# Designing a minibinder for a CoA-binding domain-containing protein

The target is a CoA-binding domain-containing protein from Agaricomycetes.

Target sequence: MSTSTKSVRDIERTFLASPSFAVVGASKDTSKFGTKVLNWYKVRSFQVTPVHPREAELEGIPTISAISDLPSPTETSISIITPPKVTLGIVQKAKELGVPALWLQPGAEDDTVIQYIKDNGLEDRVIYGGPCILVDGDEIVRSLL

Starting binder: SHLLTAREIMEKFRRGLIMNFINLAYYQYPELRENEYFKKAFELALQLKKAYYEGDTDTEKLRKIYDEYMYWRNKLEDEMEKKYYRGDDDN

Modelled complex:
């Protein structure tokens, strides 16, 4: 029995309506999914911050080293392109920080992450289970206009 | 937690929990394509894919494959976390 009160499309619309964004999983390699997601935001002029433990800058944008360093976490929704074990820690910290919405790219979640989302009342604020911003993001943005 | 049935394992495959991870690893971490943990996890993921499309219902067989897949996948995830998302202060 589902306890979610919102469709995936509704959650995607809420996510992309955020005033700012962060990306966990981008790197200097522009061919990787994480960097493609960062560039998806950048070329559309979204306010986006890459999160990276070591790089000072990615795609011309200054980084922060962890989401705990976000200046306005309650107004920043986060795209996550990391292995599930890393994802779990990010989701837990994002909940603590009051991050309004999360988008887990395909492969970023496993059953442990999904169970955490369900057990902690996050189902209406987290996109998981297959949707990809590179595939569906433009349609969702158009629906906000 | 409980022991998984064949149906539950195949549902995880249908939901993408296995192949979406393999695809993430392959395209996000191409330097790991020759990594032995990745190669072992990928081989086992392909066995689960074959079982899914053949409608395999053998719980004991699929449980063994899935448990071994998760063993190698967990080792790969530990290496990814250490190499790409943590500092070098494990001493």
């Amino acid at each position: 029995m589902s306890t979610s009160t919102k469709s995936v499309r509704d959650i995607e619309r809420t996510f992309l309506a955020s005033p700012s964004f962060a990306v966990v999983g981008a790197s200097k390699d522009t061919s990787k999914f994480g960097t493609k997601v960062l560039n998806w935001y950048k070329v559309r002029s979204f306010q986006v911050t890459p999160v990276h433990p070591r790089e000072a800058e990615l795609e011309g944008i200054p980084t922060i080293s962890a989401i705990s360093d976000l200046p306005s976490p309650t107004e920043t929704s986060i795209s996550i392109i990391t292995p599930p074990k890393v994802t779990l820690g990010i989701v837990q910290k994002a909940k603590e920080l009051g991050v309004p919405a999360l988008w887990l790219q395909p492969g970023a979640e496993d059953d442990t992450v999904i169970q955490y989302i369900k057990d902690n009342g996050l189902e209406d604020r987290v996109i998981y289970g297959g949707p990809c911003i590179l595939v569906d993001g433009d349609e969702i943005v158009r629906s906000l206009l | 937690s409980h022991l998984l049935t064949a149906r539950e394992i195949m549902e995880k495959f249908r939901r993408g929990l296995i192949m979406n991870f393999i695809n993430l690893a392959y395209y996000q971490y191409p330097e790991l394509r020759e990594n032995e943990y990745f190669k072992k996890a990928f081989e086992l993921a392909l066995q689960l894919k074959k079982a899914y499309y053949e409608g395999d219902t053998d719980t004991e067989k699929l449980r063994k494959i899935y448990d071994e897949y998760m063993y190698w996948r967990n080792k790969l995830e530990d290496e990814m976390e250490k190499k790409y998302y943590r500092g070098d202060d494990d001493n």

Every structure and every change in binding described here comes from computation, not measurement.

## Tryptophan in place of Asn74

What does a large aromatic ring do on the starting binder's fourth helix?

Prediction: Binding is essentially unchanged. Trp74 rests against target Lys85, which asparagine only grazed, and binder Glu81 gains a salt bridge to that lysine. The added contacts bring no clear advantage, so the starting design remains the incumbent, the best so far.

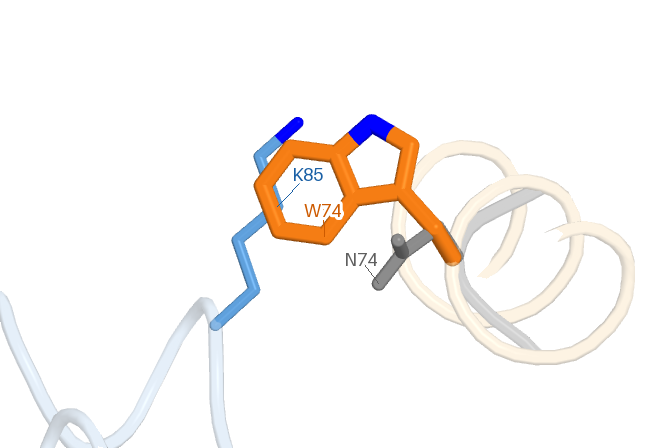
Tryptophan (orange) in place of Asn74 (gray), with target Lys85 (blue). Throughout, dashed lines are the polar contacts of just the one model drawn; the description keeps to bonds found in a majority of the models.

## Leucine in place of Phe21, aspartate in place of Leu24

How does helix 2 respond to losing a ring and gaining a charge?

Prediction: The calculation strongly disfavors this design and finds no reliable pose. In the incumbent, Phe21 lies against target Pro84 and Leu24 against target Gly107. Burying a carboxylate is probably costly, though either mutation could be responsible.

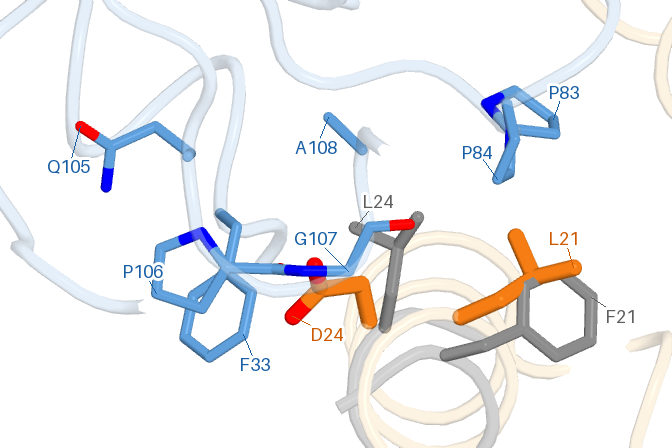
Leucine in place of Phe21 and aspartate in place of Leu24, overlaid on the incumbent's pose near target Pro84 and Gly107.

## Methionine in place of Gln28, leucine in place of Glu77

What if polar side chains on helices 2 and 4 turn hydrophobic?

Prediction: Binding is expected to diminish sharply, with no dependable pose. Gln28 normally hydrogen-bonds to the target backbone at Gly25, Phe33, Gly34 and Ile81, and Glu77 to that of target Lys85. Neither new side chain can make such bonds, a plausible cause.

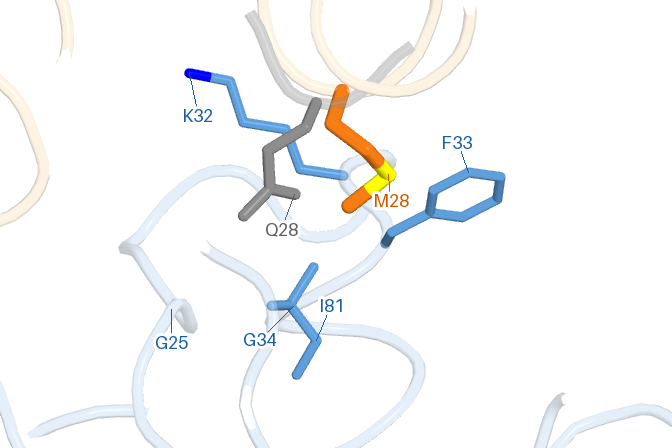
Methionine in place of Gln28, overlaid on the incumbent's pose near target Gly25, Phe33, Gly34 and Ile81.

## Valine in place of Arg15

Does a short, branched side chain suit this spot on helix 1?

Prediction: This single mutation is heavily disfavored. Arginine formed a salt bridge with target Asp111, and with valine the binder's placement becomes uncertain. A nonpolar group may be a poor neighbor for that acid.

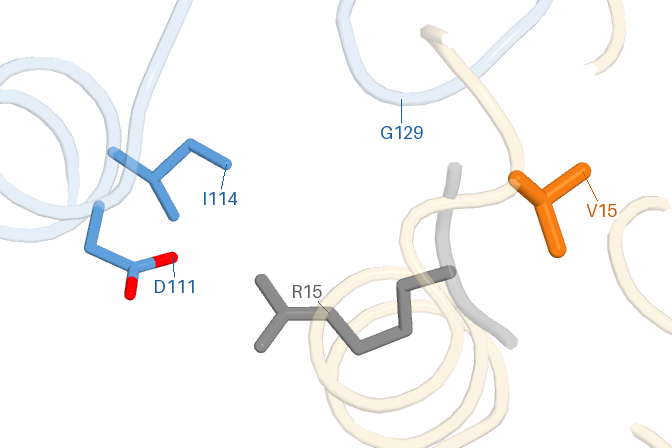
Valine in place of Arg15, with target Asp111, Ile114 and Gly129.

## Leucine in place of Asn20, isoleucine in place of Tyr27

What comes of making helix 2 more aliphatic?

Prediction: Computed binding drops steeply. Leu20 keeps asparagine's contact with target Pro106, but Ile27 loses tyrosine's hold on target Phe33. The binder shifts, and its Gln28 gives up bonds to target Gly25, Gly34 and Ile81, suggesting that the damage spreads beyond the mutated sites.

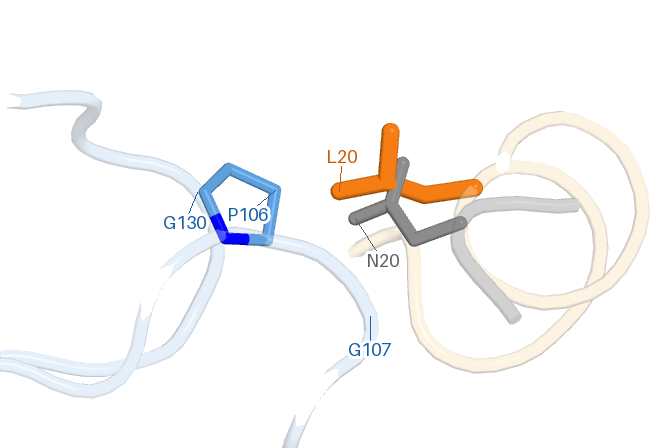
Leucine in place of Asn20, with target Pro106, Gly107 and Gly130.

## Arginine in place of Glu81

What happens when this charge on helix 4 is reversed?

Prediction: The reversal is predicted to diminish binding greatly, and no convincing pose emerges. Glutamate sat against target Val86, next to target Lys85, so a long, positive arginine may be crowded or repelled.

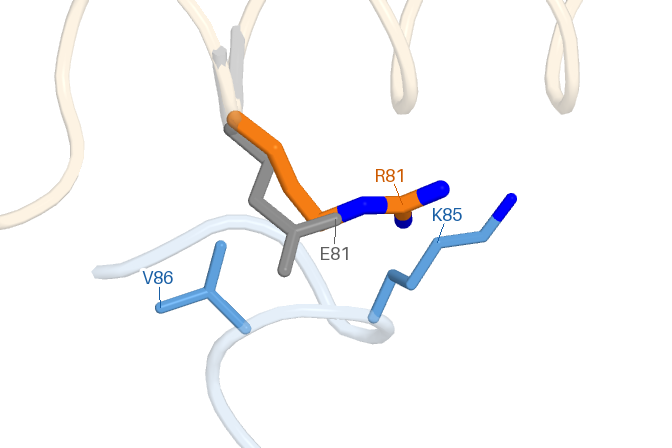
Arginine in place of Glu81, overlaid on the incumbent's pose near target Lys85 and Val86.

## Tyrosine in place of Leu24, glutamine in place of Tyr84

How does the design fare with a ring added to helix 2 and another removed from helix 4?

Prediction: The pair is strongly disfavored. Tyr24 keeps leucine's contact with target Gly107 and adds Ile81, Thr82 and Pro83. Gln84 meets target Thr82 and Pro83, whereas tyrosine only skimmed Pro53. However, binder Gln28 loses its bond to target Ile81, and binder Tyr29 leaves Pro83. The new contacts may displace more useful ones.

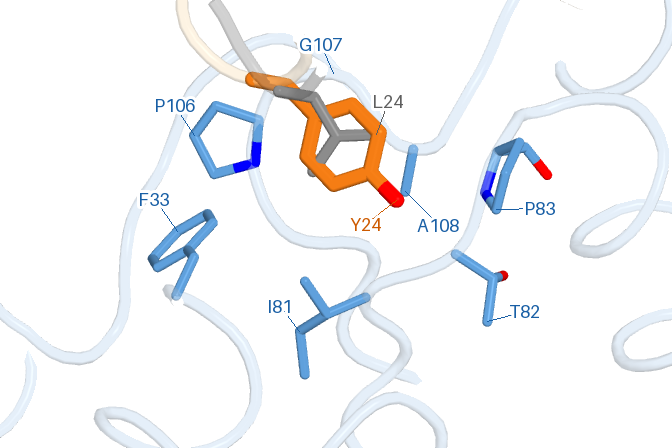
Tyrosine in place of Leu24, with target Ile81, Thr82, Pro83 and Gly107.

## Glutamine in place of both Glu81 and Tyr85

Are neutral amides a match for the end of helix 4?

Prediction: The calculation disfavors them. Gln81 sits against target Val86 as glutamate did, but Gln85 merely brushes it, where tyrosine covered target Thr82, Pro83 and Val86. Binder Tyr84 picks up Thr82 and Val86, apparently without making up the loss.

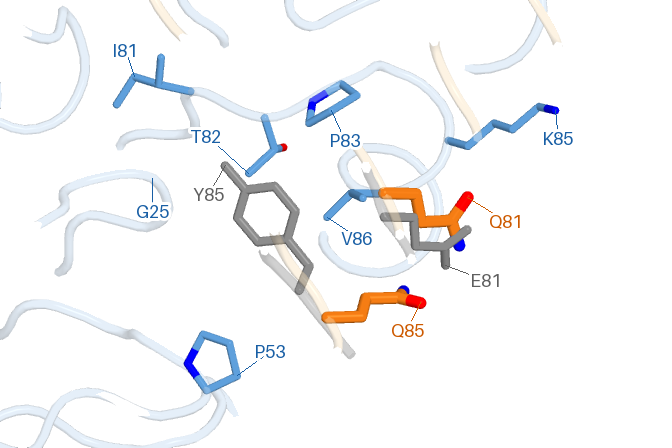
Glutamine in place of Glu81 and Tyr85, with target Thr82, Pro83 and Val86.

## Tryptophan in place of Phe21, leucine in place of Gln28

What do a larger ring and an extra leucine bring to helix 2?

Prediction: Modelled binding falls a long way, leaving no trustworthy pose. Leucine cannot reproduce glutamine's hydrogen bonds to the target backbone, and tryptophan may be too bulky for phenylalanine's place against target Pro84. The two effects cannot be separated here.

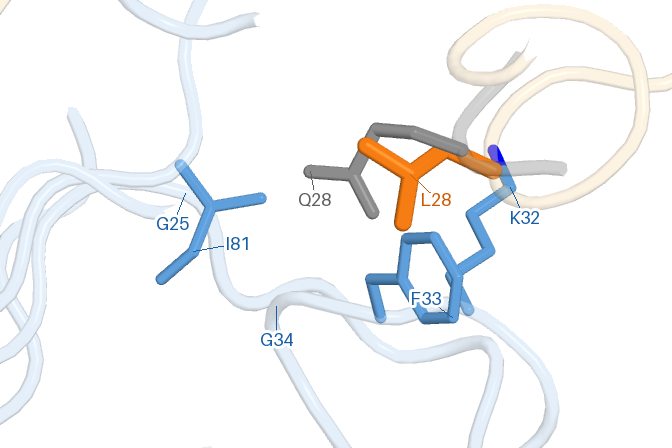
Leucine in place of Gln28, overlaid on the incumbent's pose near target Gly25, Phe33, Gly34 and Ile81.

## Histidine in place of both Asn23 and Glu81

How are histidines on helices 2 and 4 received?

Prediction: They are disfavored by a wide margin, and the binder docks differently. Position 23 makes no lasting target contact before or after. His81 hydrogen-bonds to the backbone of target Gly107, whereas glutamate touched Val86. That bond seems poor compensation for the original arrangement.

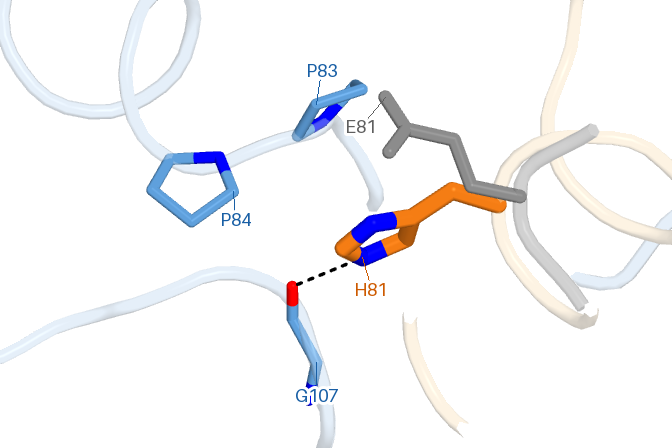
Histidine in place of Glu81, with the old binder overlaid on the new pose near target Pro83, Pro84 and Gly107.

## Glutamine in place of Tyr29, phenylalanine in place of Glu77

What if the loop after helix 2 loses a ring while helix 4 gains one?

Prediction: Binding is computed to diminish severely. Gln29 drops tyrosine's contact with target Pro83. Phe77 still touches target Pro84 and removes a negative charge near Asp110, but forfeits the bond to the Lys85 backbone. In the shifted pose, binder Arg73 pairs with target Asp110, while binder Asn20, Phe21 and Gln28 each lose contacts.

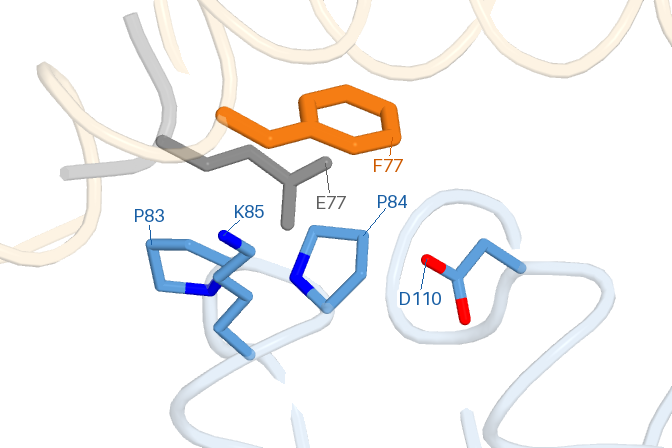
Phenylalanine in place of Glu77, with target Pro83, Pro84, Lys85 and Asp110.

## Valine in place of Leu17, glycine in place of Tyr84

What is the effect of trimming side chains on helices 2 and 4?

Prediction: The design is heavily disfavored and has no well-defined pose. Leu17 leaned on target Asp110, while Tyr84 hardly reached target Pro53. Both replacements are poorer helix formers, so the binder's own structure may suffer along with its packing.

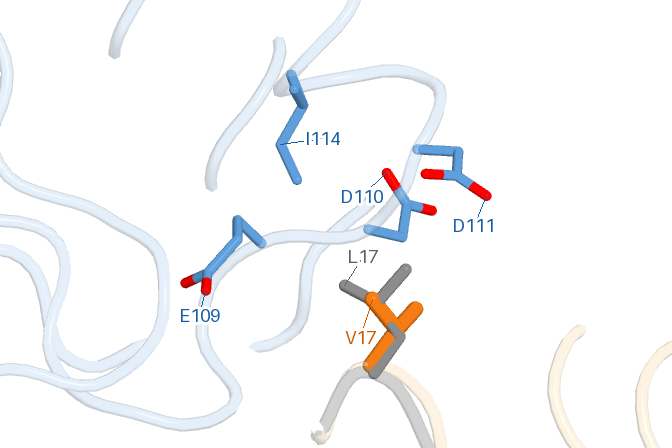
Valine in place of Leu17, overlaid on the incumbent's pose near target Asp110, Asp111 and Ile114.

## Threonine in place of Leu24, aspartate in place of Pro30

Where does added polarity in helix 2 and the following loop lead?

Prediction: It is expected to diminish binding. Thr24 trades packing against target Gly107 for a hydrogen bond to the Pro106 backbone. Asp30 forms a salt bridge with target Lys32, where proline rested, but approaches the like-charged target Asp29. Meanwhile binder Glu31 loses its own bridge to Lys32, and binder Gln28 and Tyr29 shed contacts.

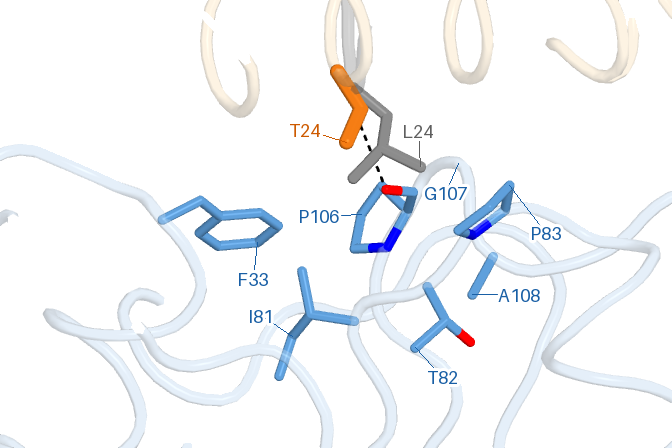
Threonine in place of Leu24, with target Pro83, Pro106 and Gly107.

## Leucine in place of Tyr85

How does an aliphatic side chain compare with a ring at the end of helix 4?

Prediction: Leucine is predicted to boost binding, and this design becomes the incumbent. Tyrosine's packing against target Thr82, Pro83 and Val86 gives way to a hydrogen bond from the Leu85 backbone to target Arg54. Binder Tyr84 settles against target Val24, Pro53 and Thr82, so the benefit may come through this neighbor.

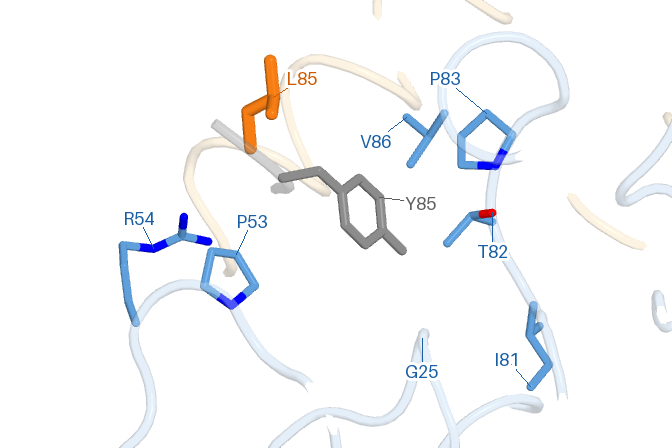
Leucine in place of Tyr85, with target Pro53, Arg54, Thr82, Pro83 and Val86.

## Lysine in place of Arg86

With Leu85 carried forward, does it matter which basic residue follows helix 4?

Prediction: The calculation has no real preference, and the incumbent stands. The Arg86 backbone hydrogen-bonded to target Arg54, which Lys86 only grazes. That particular bond seems to contribute little.

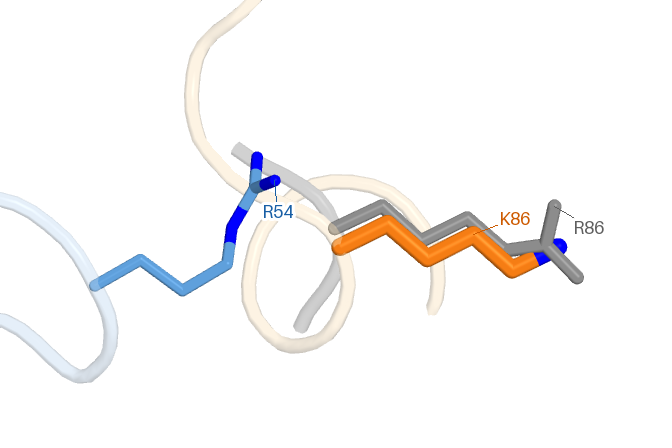
Lysine in place of Arg86, with target Arg54.

## Asparagine in place of Lys12, leucine in place of Met80

What follows from removing a charge on helix 1 and exchanging hydrophobic residues on helix 4?

Prediction: Computed binding diminishes greatly. Asn12 scarcely reaches target Asp111, lysine's salt-bridge partner, while Leu80 preserves methionine's contact with target Pro83. Binder Gln28 and Glu31 also lose their links to target Ile81 and Lys32, respectively. The lost polar contacts may explain this, though neither mutation is tested alone.

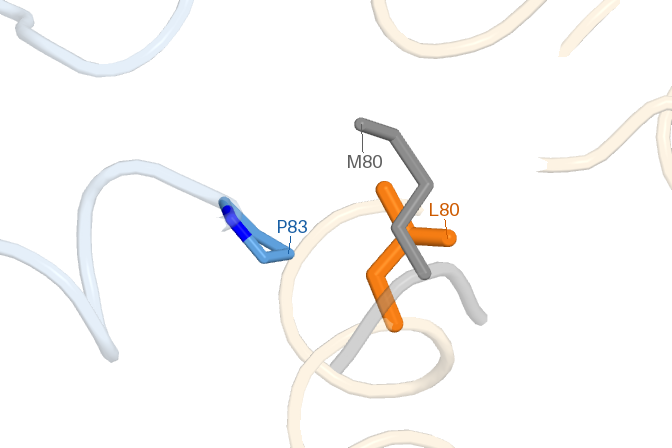
Leucine in place of Met80, with target Pro83.

## Glutamine in place of Tyr84

How does this helix 4 mutation behave alone, beside Leu85?

Prediction: It is strongly disfavored. Glutamine keeps tyrosine's contacts with target Thr82 and Val86 and adds Pro83, but loses Val24 and Pro53, along with the backbone's hydrogen bond to target Arg54. With Leu85 present, the broad ring appears necessary to span this patch.

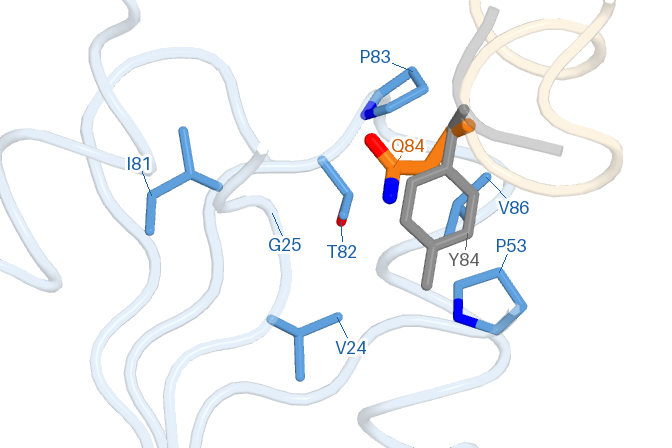
Glutamine in place of Tyr84, with target Val24, Pro53, Thr82, Pro83 and Val86.

## Asparagine in place of Arg15, leucine in place of Glu79

What if helices 1 and 4 each give up a charge?

Prediction: The calculation favors the pair, and both mutations join the incumbent. Asn15 abandons the salt bridge to target Asp111 and lightly touches target Gly129, while position 79 has no persistent target contact in either form. The contacts do not explain the gain, but the Arg15 bridge is evidently dispensable here, so its loss alone may not explain the earlier valine result.

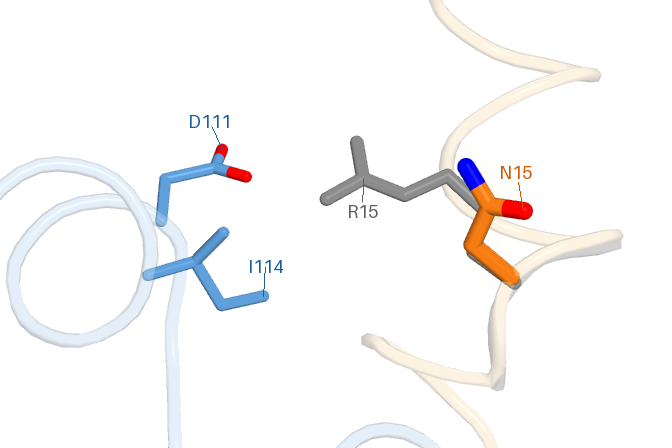
Asparagine in place of Arg15, with target Asp111 and Ile114.

## Valine in place of Glu81, tyrosine in place of Leu85

What happens when tyrosine returns to helix 4, one turn from a new valine?

Prediction: Together they are expected to boost binding, and both are kept. Val81 only skims target Pro83, Lys85 and Val86, where glutamate pressed against the latter two. Tyr85 again covers target Thr82, Pro83 and Val86, while binder Tyr84 releases target Val24, Pro53 and Arg54. Since leucine outranked tyrosine alongside Glu81, the preference at position 85 may depend on its neighbors.

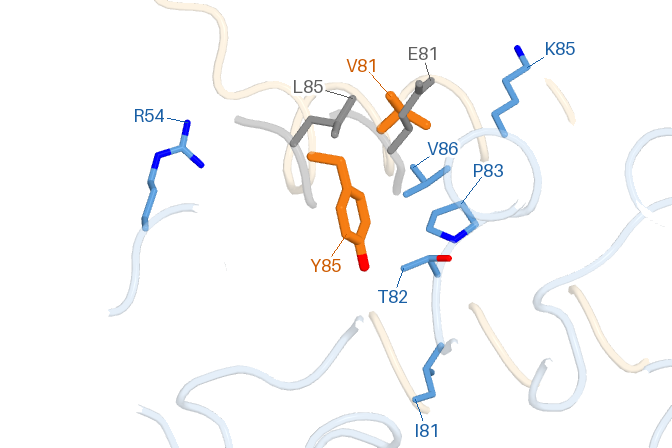
Valine in place of Glu81 and tyrosine in place of Leu85, with target Thr82, Pro83, Lys85 and Val86.

## What this target wants from a binder

The best design overall: SHLLTAREIMEKFRNGLIMNFINLAYYQYPELRENEYFKKAFELALQLKKAYYEGDTDTEKLRKIYDEYMYWRNKLEDLMVKKYYRGDDDN

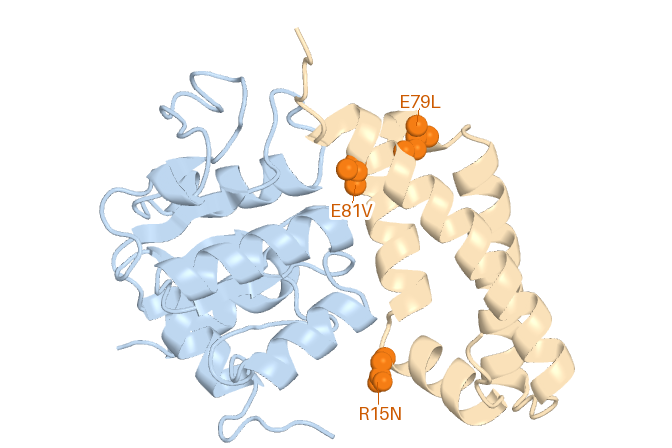
The final complex, with the target pale blue, the binder pale orange and side chains that differ from the start as orange spheres.

This design carries asparagine in place of Arg15, leucine in place of Glu79 and valine in place of Glu81, and is predicted to bind far better than the start.

The predictions favor polar side chains that reach the target's backbone: binder Gln28 at target Gly25, Phe33, Gly34 and Ile81, and binder Glu77 at target Lys85. They also favor hydrophobic cover from binder Phe21, Leu24, Tyr29, Met80 and Tyr85 over target Thr82 to Val86 and Gly107. Binder Lys12, Glu31, Arg73 and Asp78 supply complementary charges for target Asp111, Lys32, Asp110 and Lys85, respectively. Most of these roles are inferred from contacts or paired mutations.

Single mutations argue against valine at binder position 15, arginine at 81 and, beside Leu85, glutamine at 84. Paired mutations argue against hydrophobic replacements for Gln28 or Glu77, and against charged, polar or bulkier replacements for Leu24. Above all, the predictions favor leaving Gln28's hydrogen bonds intact: every design seen to lose any of them is disfavored, whatever contacts it gains.